The target is a 4-oxalocrotonate tautomerase domain-containing protein from a Clostridiaceae bacterium.

Target sequence: MPVITIKSKDSERKPELQKFAEEISIKTGIAVSRIQVIAEYYSAEDFFTNNVHAIISISISEKNDKNTIQELMQACASIAAKHFSVEENQIAVTAYPVGTGYLFVNNHFI

Starting nanobody, numbered sequentially along its chain: DVQLQASGGGSVQAGGSLRLSCVASQNLNSFYSLGWYRQVPGSQRERVALILLGKLYYAGSVEGRFTISRDNAKNSIYLQMNNLKPEDSAVYYCRAKDEFSYWGQGTQVTVSS

Co-folded model of the target and the binder:
Amino acid sequence: MPVITIKSKDSERKPELQKFAEEISIKTGIAVSRIQVIAEYYSAEDFFTNNVHAIISISISEKNDKNTIQELMQACASIAAKHFSVEENQIAVTAYPVGTGYLFVNNHFI
Amino acid sequence: DVQLQASGGGSVQAGGSLRLSCVASQNLNSFYSLGWYRQVPGSQRERVALILLGKLYYAGSVEGRFTISRDNAKNSIYLQMNNLKPEDSAVYYCRAKDEFSYWGQGTQVTVSS
């Protein structure tokens, strides 16, 4: 269950999160029902970057192989760039693999 | 363990055809996503063709030329590649997915002009 957090300044151009998740699903083969997307918008005083329009954090189980995780990171960058109308190199993406036993969902540790 | 064995790669002239095969060690219905990906050295793997929850998707660069299919009786996934171009040259990997991704070992496709 990947959790994708999109962080940017509050502006008029914002991603449509359901469509974003659907585009990620089609690009990566991860079912859309397994994808969570959150947007966090900051005032200009609370968001400083150097030539980066948005920062994306991905929480994803370590049970996923590196190729799957990197595919998801690239998909996030390219699709977010499209939604924001910026270049892909203006999107920074960090993945945070979650260790086995450190995700609690549906009353189970996984 | 899920194991995928890819085959069918080779060298062809531009305009030619190849059919890739991928045999899974278990029933394909245990996976919600089946696909073919390709990789050129120094680049990340990219999706070429996908069966996702029964729907078919293709990369724009291969649409109309490539066809993904499956044969459940043979536990096999196929990629029919027609009208091949030099830019189609890559290592092709099959993938099956449930909660995890399972990758084939890859098969080289080389298209000369």

All structures and binding effects here are computed predictions that only experiments could confirm.

The first design makes the change Ser101Arg in the binder's CDR3, where serine hydrogen-bonds to target Thr68. This is predicted to weaken binding greatly, and no reliable complex emerges. The long, charged arginine may not fit where serine sat.

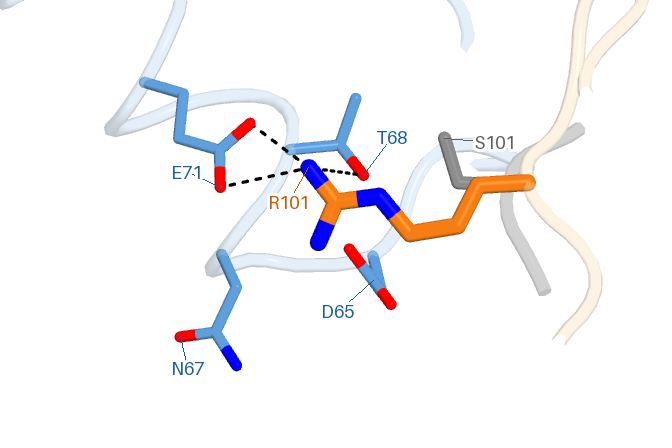
Ser101Arg near target Asp65, Asn67, Thr68 and Glu71, with the old side chain gray, the new one orange and target residues blue. In every panel, a dashed line is a polar contact in that particular model; the discussion ignores those that don't recur across predictions.

Next comes Tyr32Phe + Phe100Glu. Tyr32 in CDR1 lies against target Ile30, Ala31 and Arg34, while Phe100 in CDR3 rests on target Lys63. The pair is far inferior by the score, with no dependable binding position. Replacing a packing ring with a charge is the more drastic change, but either could be responsible.

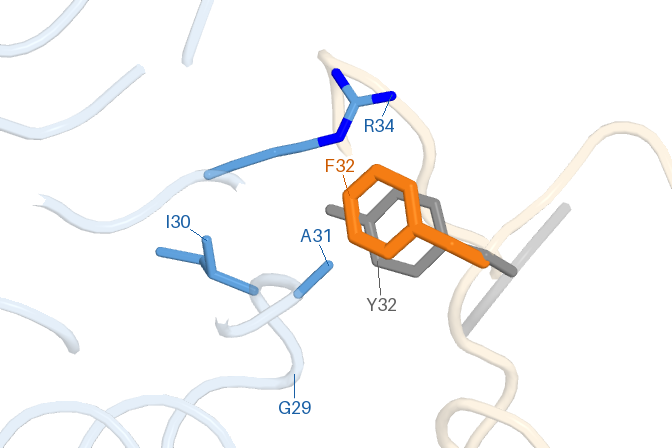
Tyr32Phe beside target Gly29, Ile30, Ala31 and Arg34.

Leu52Val + Ser101Gly shortens a CDR2 leucine that covers target Gly29 and removes the serine side chain bonded to target Thr68. Predicted binding is much weaker, and the nanobody's placement becomes uncertain. Both changes remove atoms from contact points, which may leave gaps.

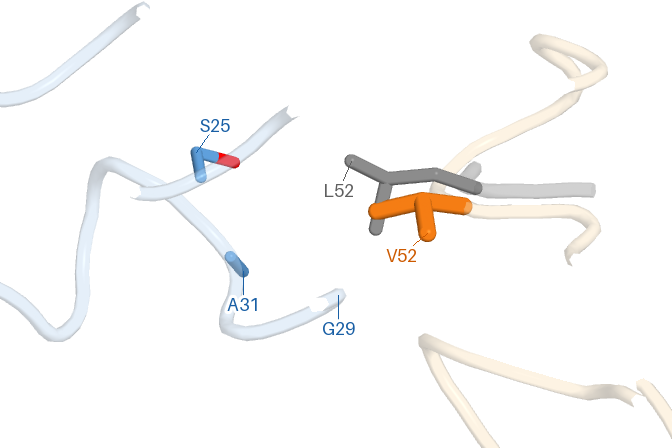
Leu52Val with target Ser25, Gly29 and Ala31.

Tyr57Met replaces a CDR2 ring that leans on target Ile26. The change is expected to hurt badly, and the model finds no convincing arrangement. Flexible methionine may be a poor substitute for a broad, rigid ring at this helix.

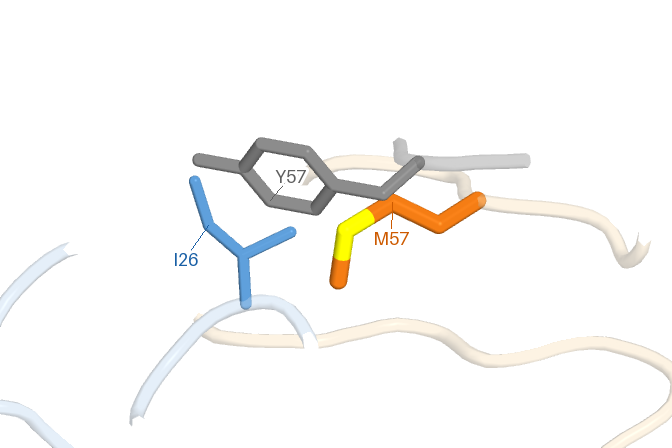
Tyr57Met next to target Ile26.

Lys97Asn alters a CDR3 residue that touches target Ile30. It is predicted to strengthen binding and becomes the current lead. Asparagine hydrogen-bonds to the backbone of target Thr28 and Gly29, suggesting that a shorter, uncharged residue suits this spot. Contacts shift elsewhere too: binder Ser101 trades its bond to Thr68 for a backbone bond to target Asn64.

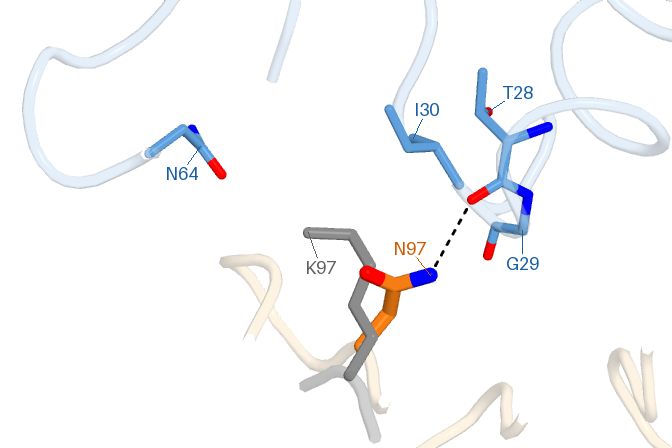
Lys97Asn among target Thr28, Gly29, Ile30 and Asn64.

Ser33Pro + Ser101Gly removes CDR1's hydrogen bond to the backbone of target Gly29, along with the side chain now resting on target Thr68. This design is predicted to bind far more weakly than the current lead and has no trustworthy pose. Proline cannot donate a hydrogen bond and glycine loosens a loop, so both are plausible causes.

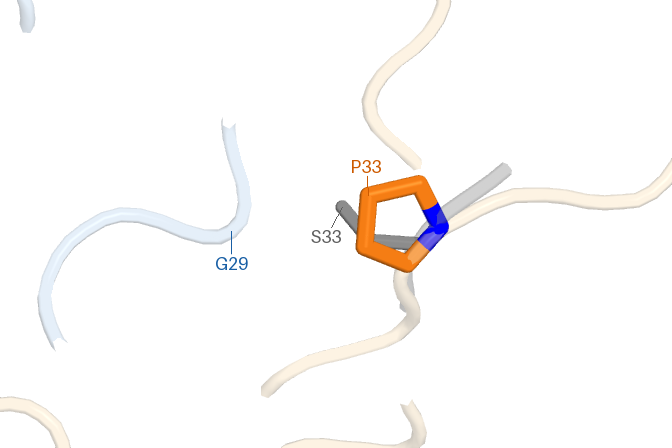
Ser33Pro near target Gly29, with the variant overlaid on the earlier design's pose.

In Leu50Ile + Arg95Leu, the CDR2 leucine contacts target Gly29, and the CDR3 arginine both hydrogen-bonds to the backbone of target Thr28 and forms a salt bridge with Glu71. The score falls steeply, and the complex cannot be modelled with confidence. Leucine can make neither of arginine's polar links, a likely cost, although isoleucine's different branching may also matter.

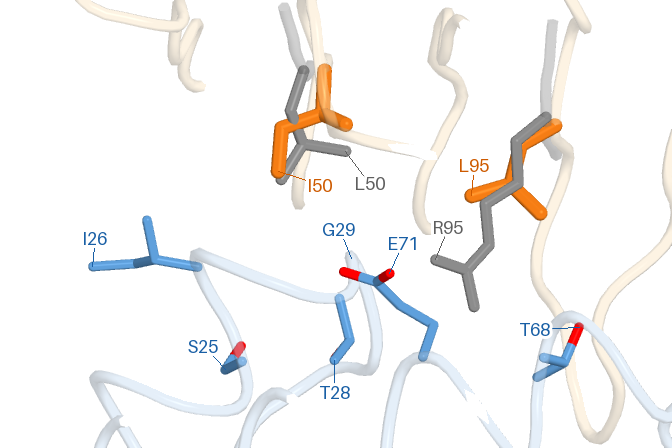
Arg95Leu and Leu50Ile with target Ser25, Ile26, Thr28, Gly29, Thr68 and Glu71.

Leu52Val now appears alone, again trimming the leucine over target Gly29. It is predicted to weaken binding severely. Valine only grazes Gly29. Since glycine has no side chain to meet it halfway, the binder probably needs leucine's reach.

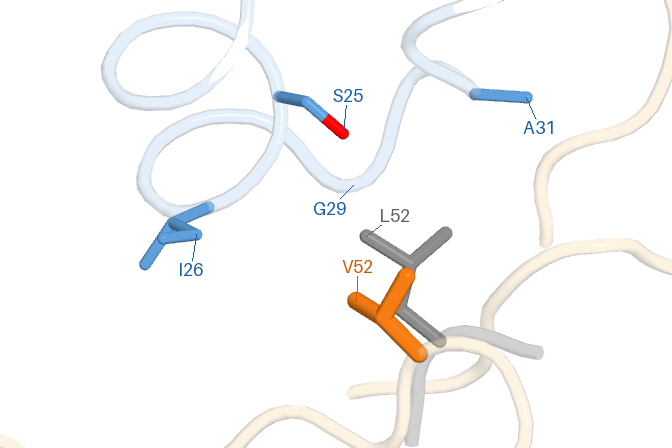
Leu52Val facing target Ser25, Ile26, Gly29 and Ala31.

Tyr32Asp + Ser101Ala changes the ring lying on target Ile30, Ala31 and Arg34, and the serine touching target Asn64 and Thr68. Together they are expected to help, and this becomes the current lead. Asp32 keeps the Ala31 contact and forms a salt bridge with Arg34, while Ala101 preserves serine's contacts. Binder Asp98 also gains a backbone bond to Arg34, and Gln44 a hydrogen bond to target Gln74. Charge pairing is an appealing explanation, but neither change is tested alone.

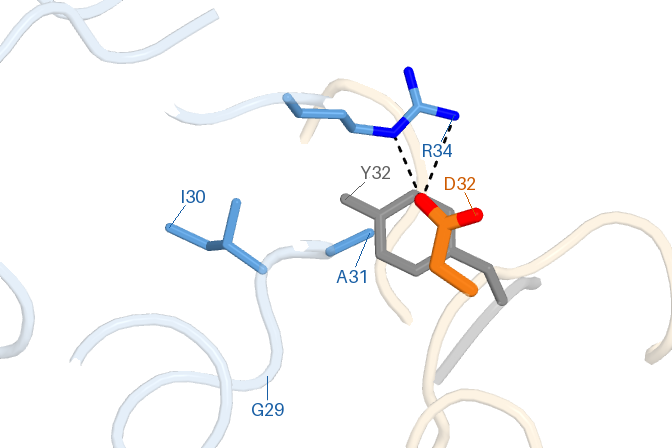
Tyr32Asp beside target Gly29, Ile30, Ala31 and Arg34.

Lys55Arg swaps one positive residue for another at a CDR2 position with no lasting target contact. Predicted binding is essentially unchanged, so the current lead stays. Arginine makes no regular contact either, which probably explains the indifference.

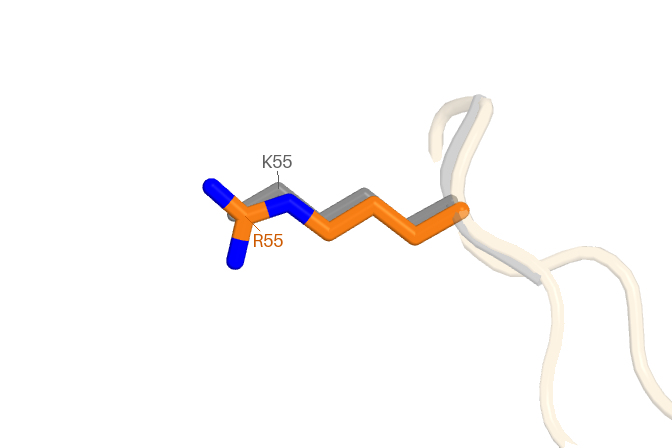
Lys55Arg, with no target residue near enough to draw.

Ala101Thr enlarges the residue that touches target Thr68 and bonds through its backbone to Asn64. The design is inferior by the score. Threonine keeps both contacts, but the distant bond between binder Gln44 and target Gln74 disappears. Its branch may nudge the nanobody out of position, though the local contacts show no clear cause.

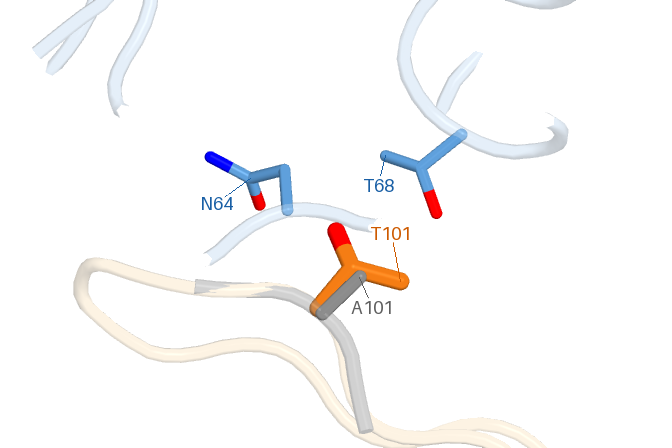
Ala101Thr with target Asn64 and Thr68.

Ser33Glu puts a long acid in place of the serine that touches target Gly29 and bonds to its backbone. A large loss of binding is predicted. Glutamate still touches Gly29, but the hydrogen bond is gone. A backbone carbonyl needs a donor, which serine's hydroxyl can supply and a carboxylate cannot.

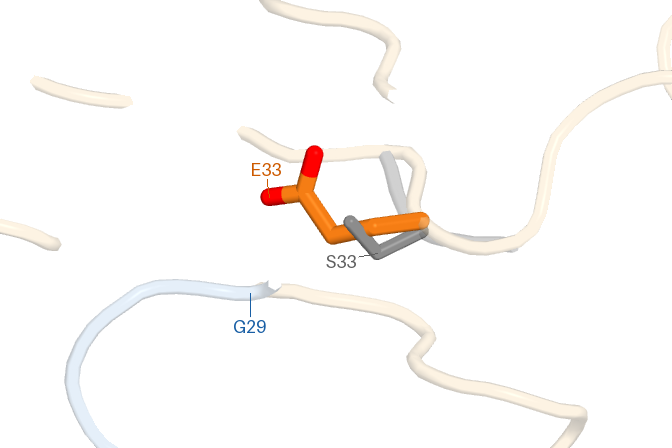
Ser33Glu next to target Gly29.

Phe100Tyr + Ala101Val enlarges neighboring CDR3 residues, the first lying on target Ser61, Lys63 and Asn64, the second meeting Asn64 and Thr68. The combination is expected to hurt considerably. Tyr100 no longer touches Asn64, Val101 keeps alanine's contacts, and binder Tyr37 loses its hold on target Glu71. Valine branches like threonine and may share its drawback, but tyrosine's part cannot be separated.

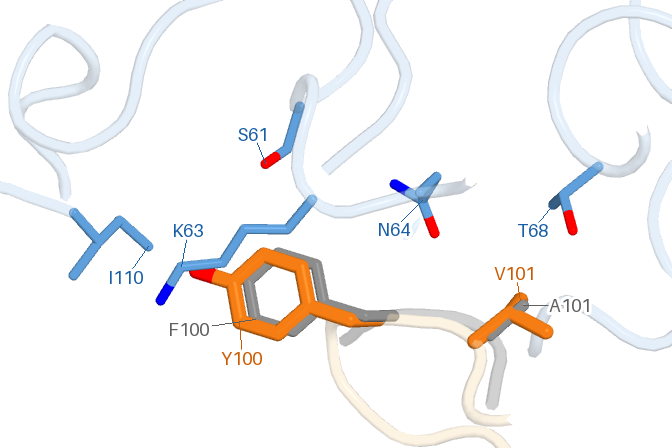
Phe100Tyr and Ala101Val among target Ser61, Lys63, Asn64, Thr68 and Ile110.

Asp32Gln + Asp98Glu alters two partners of target Arg34: Asp32 holds it by a salt bridge, and Asp98 by a backbone hydrogen bond. This design is predicted to bind much more weakly. Gln32 makes a neutral hydrogen bond to Arg34, while Glu98 retains the backbone bond. Losing the charge pair is the likelier cause, although the longer Glu98 may contribute.

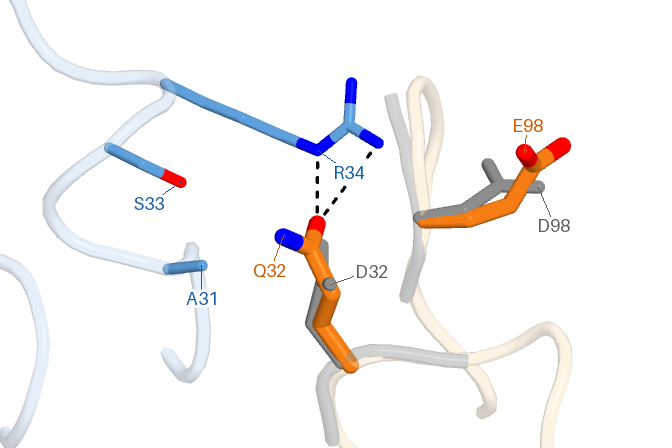
Asp32Gln and Asp98Glu near target Ala31, Ser33 and Arg34.

Glu99Phe replaces a CDR3 acid that forms a salt bridge with target Arg34, bonds to the backbone of Met1 and touches Ile110. The change is predicted to weaken binding. Phenylalanine lies against target Met1, Arg34, Leu103 and Ile110, but the polar links vanish, as does binder Gln44's bond to target Gln74. Wider nonpolar contact apparently does not repay those losses.

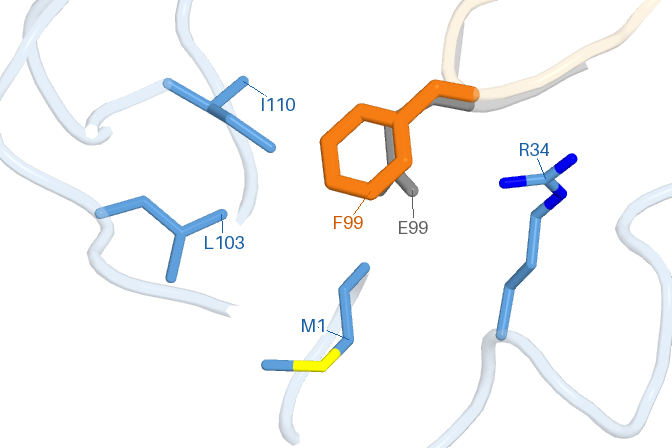
Glu99Phe with target Met1, Arg34, Leu103 and Ile110.

Leu56Thr + Asn97Ile changes a CDR2 residue with no persistent target contact and the asparagine that, in the current lead, only brushes target Thr28, Gly29 and Ile30. The pair is predicted to bind more tightly and is kept. Ile97 settles against Gly29, Thr56 stays clear of the target, and binder Arg47 gains a bond to the backbone of target Lys27. Nonpolar cover for Gly29 may explain the gain, but an indirect effect of Thr56 remains possible.

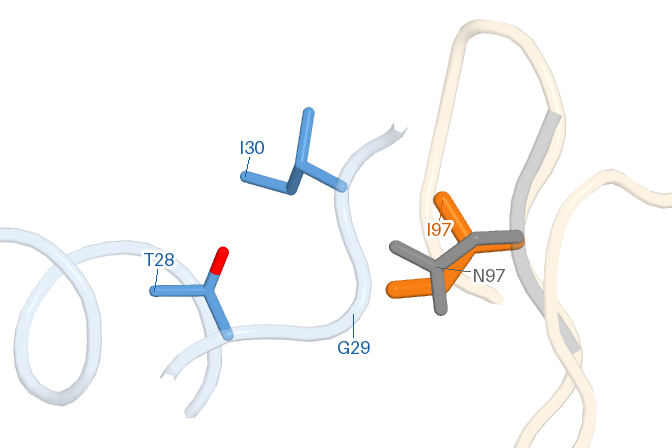
Asn97Ile beside target Thr28, Gly29 and Ile30.

This last design is the best overall. It carries Tyr32Asp + Leu56Thr + Lys97Ile + Ser101Ala, is far superior to the start by the score, and has a confidently predicted interface.

Final sequence: DVQLQASGGGSVQAGGSLRLSCVASQNLNSFDSLGWYRQVPGSQRERVALILLGKTYYAGSVEGRFTISRDNAKNSIYLQMNNLKPEDSAVYYCRAIDEFAYWGQGTQVTVSS

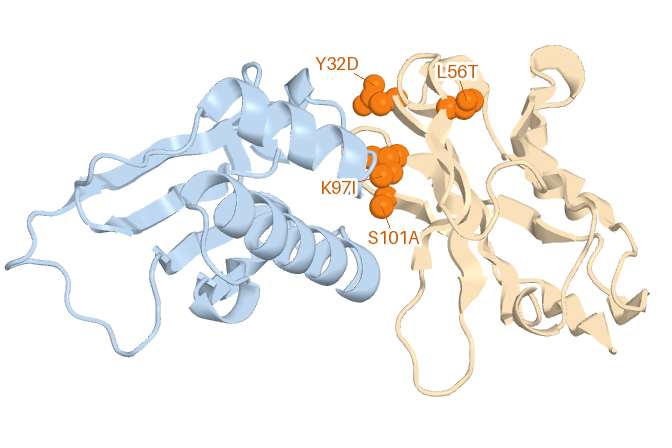
The final complex, with the target pale blue, the binder pale orange and side chains that differ from the start as orange spheres.

The predictions favor a binder that closely covers the target's helix end and loop from Ile26 to Gly29. Binder Leu50, Leu52 and Ile97 supply nonpolar surface over Gly29, and the ring of Tyr57 meets Ile26. The exposed target backbone there takes hydrogen bonds from binder Ser33, Arg47 and Arg95.

On either side, the predictions favor complementary charges: acids at binder positions 32 and 99 for target Arg34, and Arg95, supported by Tyr37, for target Glu71. Binder Phe100 rests on target Ser61 and Lys63, while position 101 appears to want a small side chain, alanine or serine, against Thr68.

The changes to avoid, by these predictions, are shortening Leu52, replacing the Tyr57 ring with methionine, removing the donor at position 33, giving up the salt bridges, and placing a long or branched residue at position 101.